Mutating a minibinder against an ABM domain-containing protein

The binder covers a patch of helix, strand and loop on an ABM domain-containing protein from Alphaproteobacteria. Lysines and an arginine put positive charge around a nonpolar stretch of isoleucine, methionine and proline. Every structure and outcome here comes from computation, and no binding has been measured.

Target sequence: MTVARHYVMHAKDADGAALDNALRAIADAVRPLPGCEGVEMLRDLANERRFIFIERWTDVDAHKAAGALLDKSVIKAMMAALDGPPEGAYLDYLLR

Starting binder, 64 residues: MEELVKKLLDPANEQLFLNMPDETFDELEDYIFKNFSPGELDSIPYRFVQLEEKREALKAARAQ

Here is the predicted structure of the unmutated complex.
């Protein structure tokens, strides 16, 4: 059953441009990986620095395996744009 | 390298990482990014990148 890897992230910069760019690079890198069913990137309408990034995976193990397939430069660019560590969770789809 | 990773998240150890030789810091980077998924233990790669930025700022300040 499809699982979501759900991230809450806060951008270091007020306009969020660096994080926006970094997350788009991550989406491009993740989308073709085994077990990835898609990604969604959202920004909080009340807080322009708050982003939600959602990856859909066939299962938790597919997401765990994906990390080894990503270039560290893409991960480091995202981490450098953050004001605090990403807050991640695995979620089940109860209604889609 | 495992012992250094255990110390990474504790703010009391910050000066250890800021004063670390470049060669050792680079070895730590290789260890962190090769030994776990970015979706797990996200605080560790985040903290490493923060320390990297502080080290670069200190180097830039010394070159002034």
């Amino acid at each position: 059953m499809t699982v979501a890897r759900h991230y809450v992230m806060h951008a270091k910069d007020a306009d969020g441009a660096a994080l926006d760019n970094a997350l788009r690079a991550i989406a491009d890198a993740v989308r073709p990986l085994p077990g990835c069913e898609g990604v969604e990137m959202l920004r909080d309408l009340a807080n322009e620095r708050r982003f939600i990034f959602i990856e859909r995976w066939t299962d938790v193990d597919a997401h765990k395996a994906a990390g080894a397939l990503l270039d560290k430069s893409v991960i480091k660019a995202m981490m450098a744009a953050l004001d605090g560590p990403p807050e991640g969770a695995y979620l089940d789809y109860l209604l889609r | 390298m495992e012992e250094l990773v255990k110390k990474l998240l504790d703010p009391a150890n910050e000066q250890l990482f800021l004063n670390m030789p470049d060669e050792t810091f680079d070895e730590l980077e290789d260890y962190i990014f090769k030994n776990f998924s970015p979706g797990e233990l996200d605080s560790i790669p985040y903290r490493f990148v923060q320390l990297e930025e502080k080290r670069e700022a200190l180097k830039a300040a010394r070159a002034q």

Each design is built on the baseline, the best design so far, and compared with it. Mutated residues always belong to the binder, and the partners they touch belong to the target.

1. What happens with leucine in place of Phe33 and lysine in place of Glu53? Phe33 rests against the target's Lys72, Ile75 and Lys76, and Glu53 forms a salt bridge with Lys12. Result: The pair is computed to be strongly unfavorable, and the baseline stays. No reliable binding arrangement emerges. Losing the ring or facing Lys12 with a like charge could each be responsible.

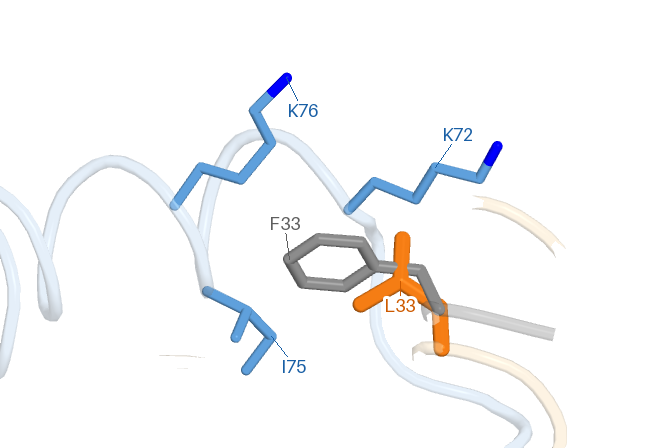
Leucine in place of Phe33 near Lys72, Ile75 and Lys76, with the old side chain gray, the new one orange and the target's residues blue. The close-ups each come from a single predicted structure, whose polar contacts are dashed; the text goes by what most predictions agree on, which may be fewer bonds.

2. How does the binder fare with alanine in place of Tyr46 and aspartate in place of Glu52? Tyr46 lies against Met79, Leu82, Gly84 and Pro85, hydrogen bonding to the Leu82 and Gly84 backbone. Glu52 pairs with Lys76. Result: This design is computed to be very unfavorable and is dropped. Its placement on the target is uncertain. Aspartate keeps the charge, so the missing ring is the likelier cause.

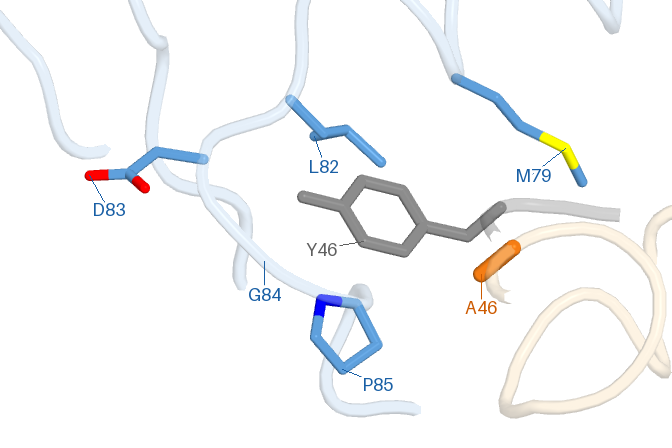
Alanine in place of Tyr46, with Met79 and Leu82 through Pro85.

3. What about leucine in place of Ser43 and tyrosine in place of Val49? Ser43 grazes Pro85, while Val49 contacts Lys76, Met79 and Ala80. Result: The mutations are computed to be unfavorable and are not kept. Leu43 meets Pro85, but Tyr49 loses Ala80, and the binder's Glu29 and Phe33 let go of Lys76. Tyrosine may be too bulky against this helix.

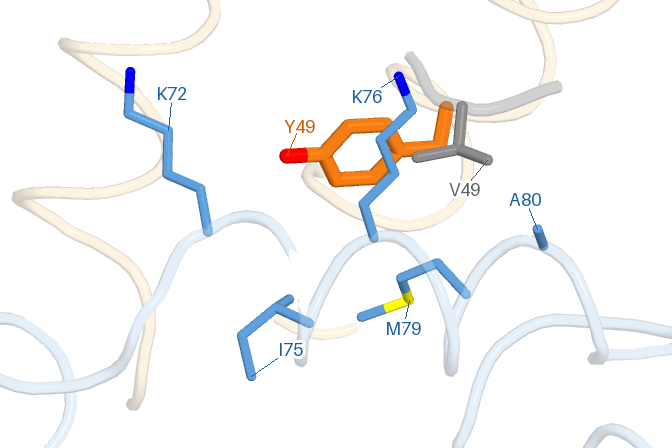
Tyrosine in place of Val49, with Lys76, Met79 and Ala80.

4. What follows from aspartate in place of Leu41 and leucine in place of Asp42? Leu41 has no lasting partner, while Asp42 forms a salt bridge with Arg5 and touches Pro86. Result: Computed to be favorable, this pair becomes the baseline. Asp41 stays off the target. Leu42 contacts Tyr7, Met79 and Pro86, and the binder's Phe36 reaches Gly67 and Ile75. Nonpolar packing may be worth more here than the salt bridge, though neither mutation is tested alone.

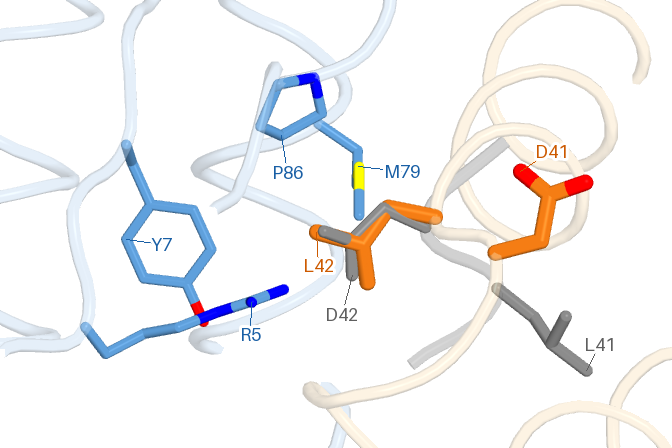
Leucine in place of Asp42 and aspartate in place of Leu41, with Arg5, Tyr7, Met79 and Pro86.

5. What does tyrosine in place of Phe33 do? The phenylalanine sits against Lys72, Ile75 and Lys76. Result: The mutation is computed to be unfavorable, so Phe33 stays. Tyrosine loses Lys76, and the binder's Glu53 leaves Ala80. The added hydroxyl probably fits poorly among isoleucine and the nonpolar stems of the lysines.

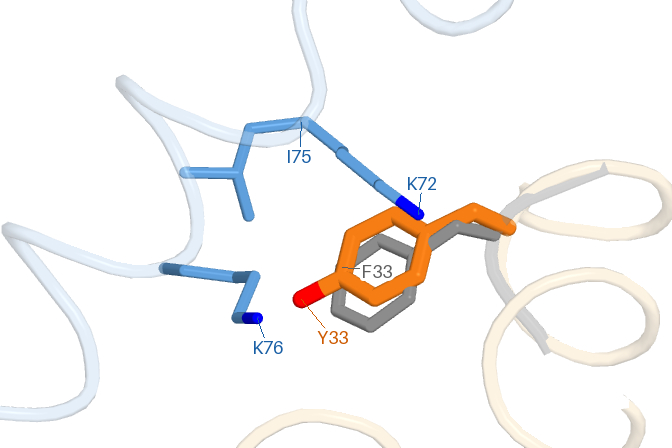
Tyrosine in place of Phe33, with Lys72, Ile75 and Lys76.

6. How do aspartate in place of Ser37 and tyrosine in place of Leu42 compare? Ser37 brushes Lys64, and Leu42 contacts Tyr7, Met79 and Pro86. Result: The pair is computed to be neutral, leaving the baseline unchanged. Asp37 remains marginal. Tyr42 keeps leucine's partners and hydrogen bonds to Tyr7, a gain perhaps offset by the binder's Phe36 leaving Gly67.

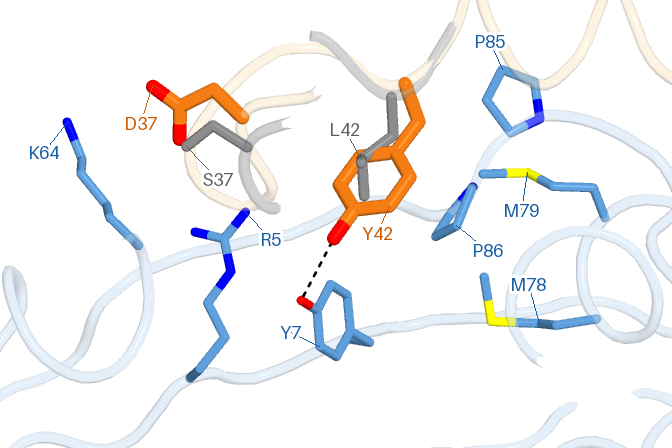
Tyrosine in place of Leu42 and aspartate in place of Ser37, with Tyr7, Lys64, Met79 and Pro86.

7. What comes of glutamine in place of Pro38 and valine in place of Tyr46? Pro38 touches His63, Lys64 and Gly67, and its backbone bonds to Arg5. Tyr46 spans Met79 and the loop from Leu82 to Pro85. Result: The design is computed to be strongly unfavorable and is discarded. Gln38 keeps only Gly67, and Val46 only Met79. Valine seems too short to reach the loop, and losing proline's rigidity may also matter.

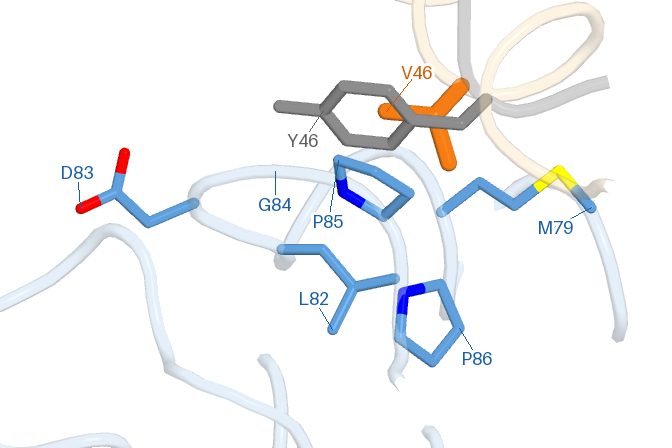
Valine in place of Tyr46, with Met79 and Leu82 through Pro86.

8. What happens with serine in place of Glu52 and valine in place of Glu53? These glutamates pair with Lys76 and Lys12 respectively, and Glu53 also touches Ala80. Result: The computed effect is neutral, and the baseline holds. Ser52 has no regular partner, and Val53 only skims Ala80. Both salt bridges appear dispensable, perhaps because water competes for the charges.

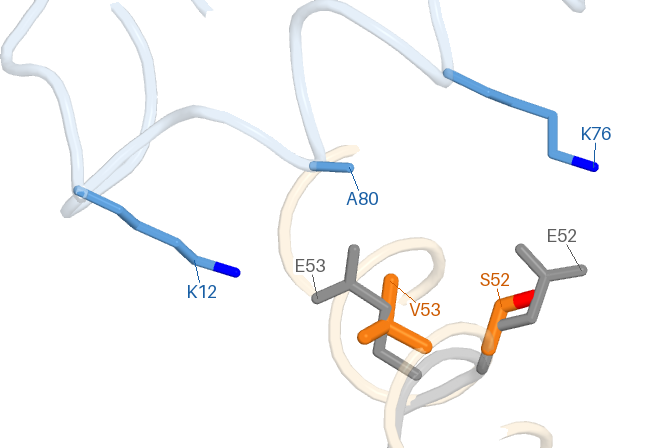
Serine in place of Glu52 and valine in place of Glu53, with Lys12, Lys76 and Ala80.

9. Does serine in place of Asn19 matter? This second-helix residue makes no lasting target contact. Result: It is computed to be neutral and is not adopted. Serine also stays clear of the target.

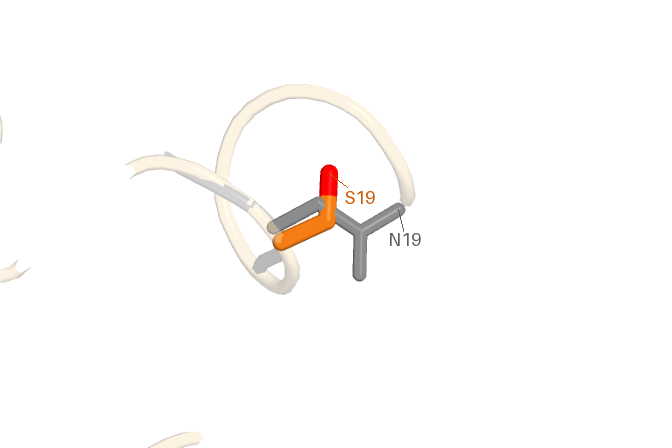
Serine in place of Asn19, with no target residue near enough to draw.

10. What about valine in place of Leu42 and leucine in place of Glu52? Leu42 contacts Tyr7, Met79 and Pro86, and Glu52 pairs with Lys76. Result: Together they are computed to be unfavorable, and neither is kept. Val42 retains only Pro86, and Leu52 hardly reaches Lys76. Since design 8 tolerates losing that salt bridge, valine's shorter reach is the likelier problem.

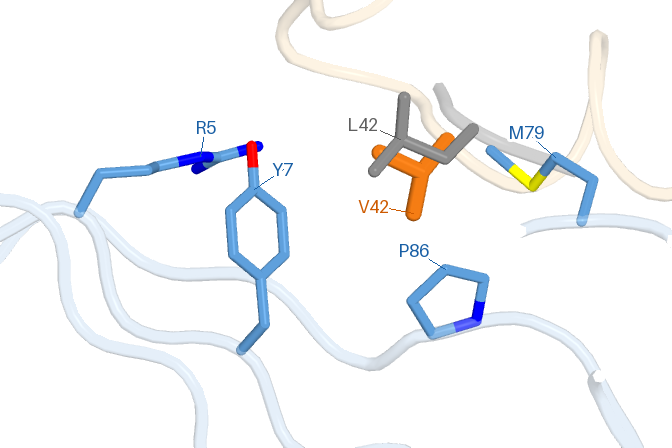
Valine in place of Leu42, with Arg5, Tyr7, Met79 and Pro86.

11. How does the binder respond to alanine in place of Asn13 and asparagine in place of Ser37? Asn13 has no regular partner, and Ser37 grazes Lys64. Result: This pair is computed to be favorable and becomes the baseline. Asn37 settles against Lys64, and the binder's Glu29 against Lys72. Closer loop packing may help, but Ala13, though off the target, could contribute by stabilizing its helix.

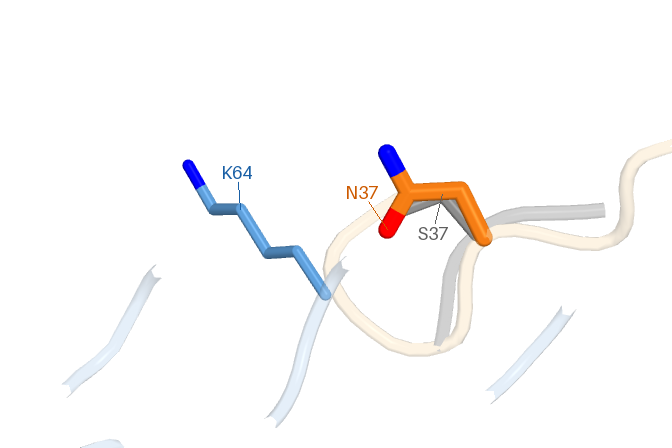
Asparagine in place of Ser37, with Lys64.

12. What does glutamine in place of Glu52 change? The glutamate forms a salt bridge with Lys76. Result: The mutation is computed to be neutral, so Glu52 remains. Glutamine hydrogen bonds to the same lysine, suggesting that the charge is optional.

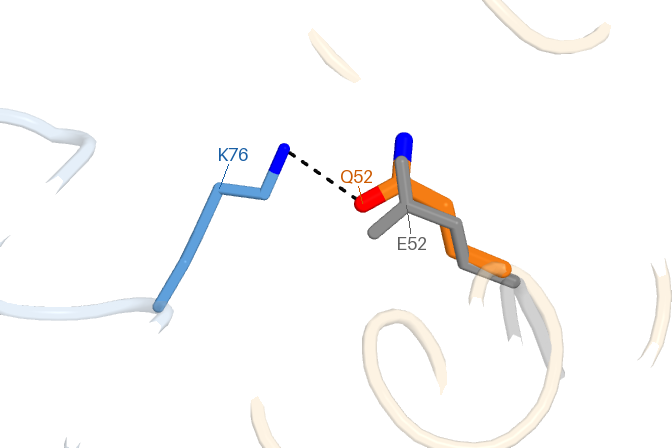
Glutamine in place of Glu52, with Lys76.

13. What if phenylalanine in place of Leu42 accompanies glutamine in place of Glu52? The old residues contact Tyr7, Met79 and Pro86, and Lys76, respectively. Result: The combination is computed to be unfavorable and is set aside. Gln52 again bonds to Lys76 and is neutral alone, which points to Phe42. The ring keeps leucine's partners, so the contacts do not explain the decline.

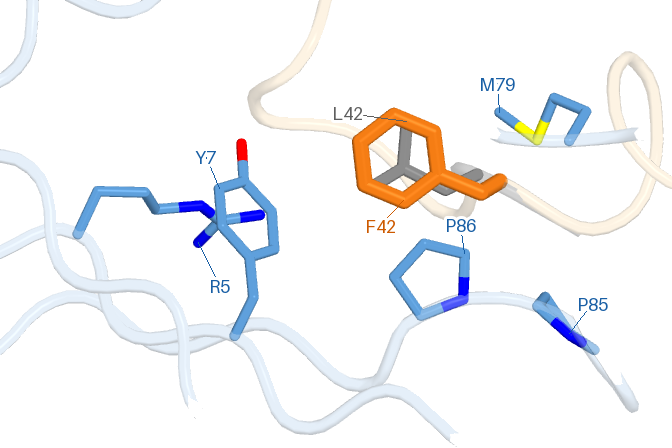
Phenylalanine in place of Leu42, with Tyr7, Met79 and Pro86.

14. What is the effect of phenylalanine in place of Pro45? The proline, early in the binder's fourth helix, touches Met79. Result: The mutation is computed to be favorable and joins the baseline. Phe45 also contacts Met79, and the preceding loop shifts: the binder's Asn37 bonds to the Lys64 backbone and Pro38 reaches Ile75, while Phe36 loses its contacts. A broad ring may cover methionine better, or removing proline may relax the helix.

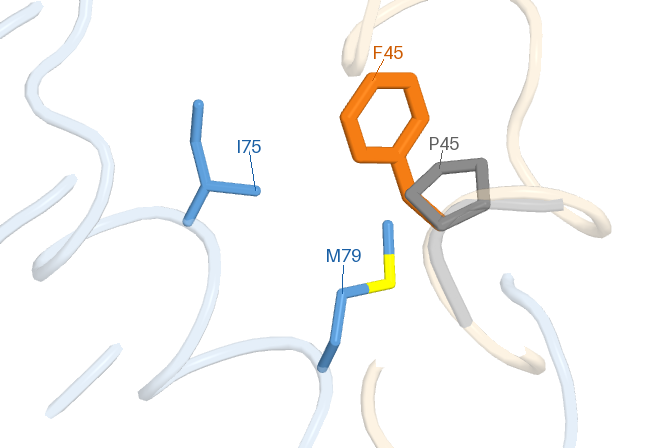
Phenylalanine in place of Pro45, with Ile75 and Met79.

15. What happens with lysine in place of Glu40 and methionine in place of Tyr46? Glu40 touches Lys64 and hydrogen bonds to Tyr90. Tyr46 now covers Leu82, Gly84 and Pro85, bonding to the Gly84 backbone. Result: Computed to be strongly unfavorable, the pair is dropped. Lys40 brings positive charge close to Lys64, and Met46 loses Leu82 and the hydrogen bond. Repulsion and poorer packing may both contribute.

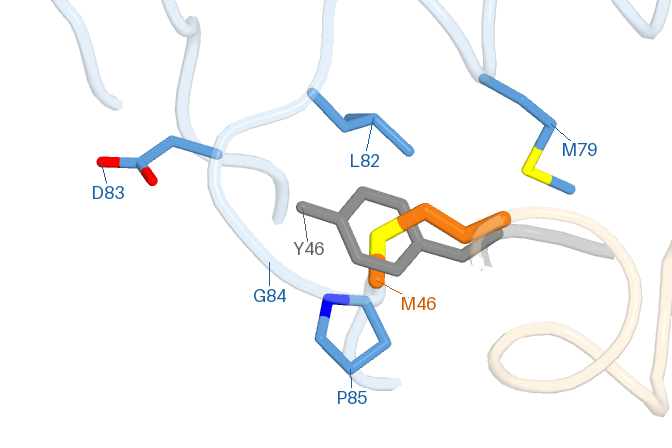
Methionine in place of Tyr46, with Met79 and Leu82 through Pro85.

16. How about phenylalanine in place of Tyr46? The tyrosine covers the same loop and bonds to the Gly84 backbone. Result: The computed outcome is neutral, and Tyr46 stays. Phenylalanine lies along Leu82, Asp83, Gly84 and Pro85 without that bond, so the ring appears to matter more than the hydroxyl.

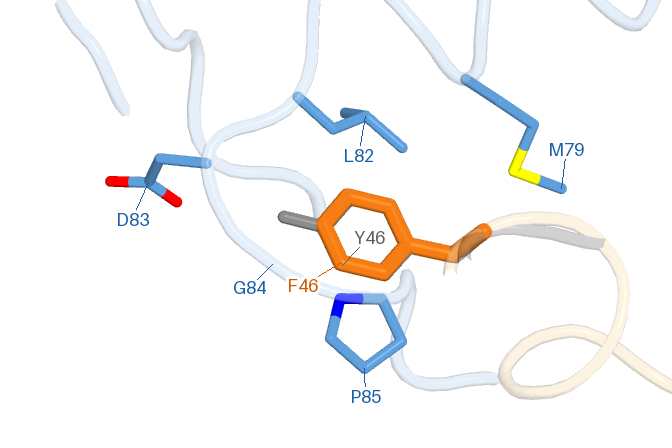
Phenylalanine in place of Tyr46, with Met79 and Leu82 through Pro85.

17. What do isoleucine in place of Glu40 and tyrosine in place of Phe45 do? Glu40 contacts Lys64 and Tyr90, and Phe45 rests on Met79. Result: They are computed to be neutral and are not carried forward. Ile40 lies against His63, Lys64 and Tyr90, while Tyr45 keeps Met79. Packing may substitute for the glutamate's hydrogen bond.

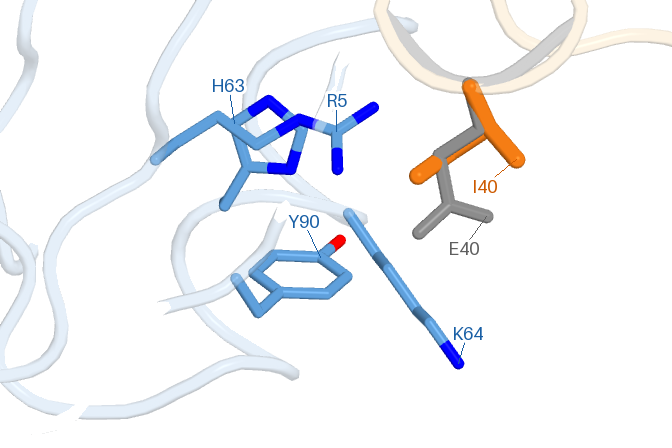
Isoleucine in place of Glu40, with Arg5, His63, Lys64 and Tyr90.

18. Does phenylalanine in place of Leu16 make a difference? This second-helix leucine has no lasting target partner. Result: The baseline stands, as the mutation is computed to be neutral. The ring finds no partner either.

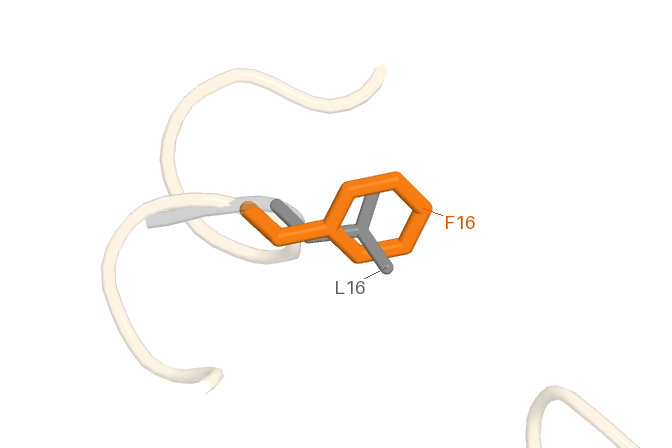
Phenylalanine in place of Leu16, with no target residue near enough to draw.

19. What follows from threonine in place of Glu40 and methionine in place of Glu52? Glu40 contacts Lys64 and Tyr90, and Glu52 both leans on and pairs with Lys76. Result: This design is computed to be neutral and is not adopted. Thr40 only skims Arg5, His63, Lys64 and Tyr90, while Met52 rests on Lys76. Neither acid seems essential.

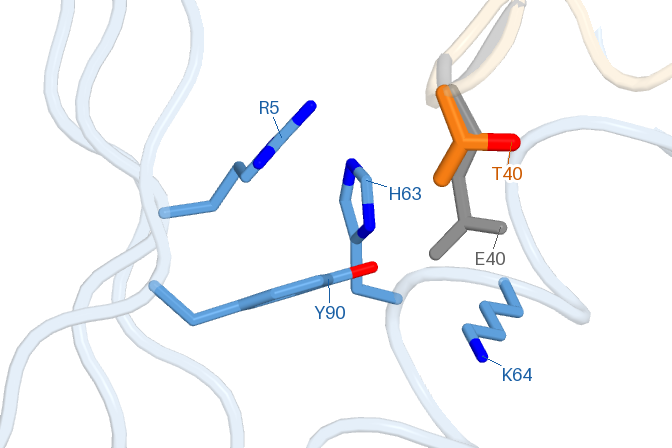
Threonine in place of Glu40, with Arg5, His63, Lys64 and Tyr90.

The best overall is design 14, which carries Ala13, Asn37, Asp41, Leu42 and Phe45. It is computed to be far more favorable than the start, and its interface is predicted with confidence.

Final binder: MEELVKKLLDPAAEQLFLNMPDETFDELEDYIFKNFNPGEDLSIFYRFVQLEEKREALKAARAQ

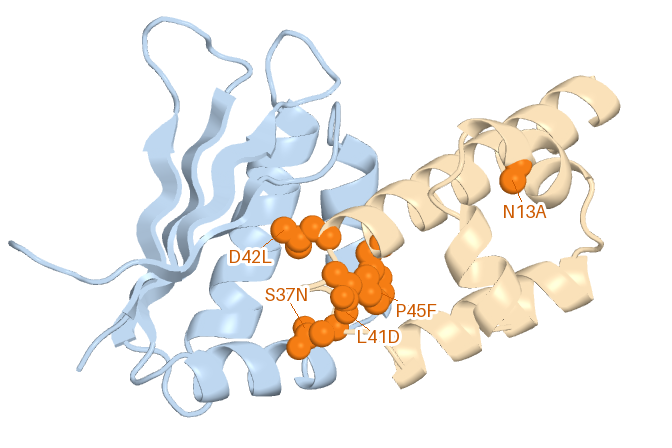
The whole final complex, with the target pale blue, the binder pale orange and side chains that differ from the start as orange spheres.

For this target, the predictions favor a core of nonpolar contacts: the binder's Phe33 against Ile75 and its neighboring lysines, Leu42 against Tyr7 and Pro86, an aromatic ring at 45 on Met79, another at 46 along the loop from Leu82 to Pro85, and compact Val49 beside Ala80. Asn37 and Pro38 seat the binder's loop near the target's Lys64 and Gly67. The binder's Glu29 and Asp30 pair with Lys72 but are never varied, while its acids at 40, 52 and 53 can give way to several uncharged residues.

The predictions argue against tyrosine at binder position 33 and phenylalanine at 42. On the weaker evidence of paired mutations, they also discourage leucine at 33, glutamine at 38, valine at 42, a nonaromatic residue at 46, tyrosine at 49, and lysine at 40 or 53, where it would face the target's own lysines.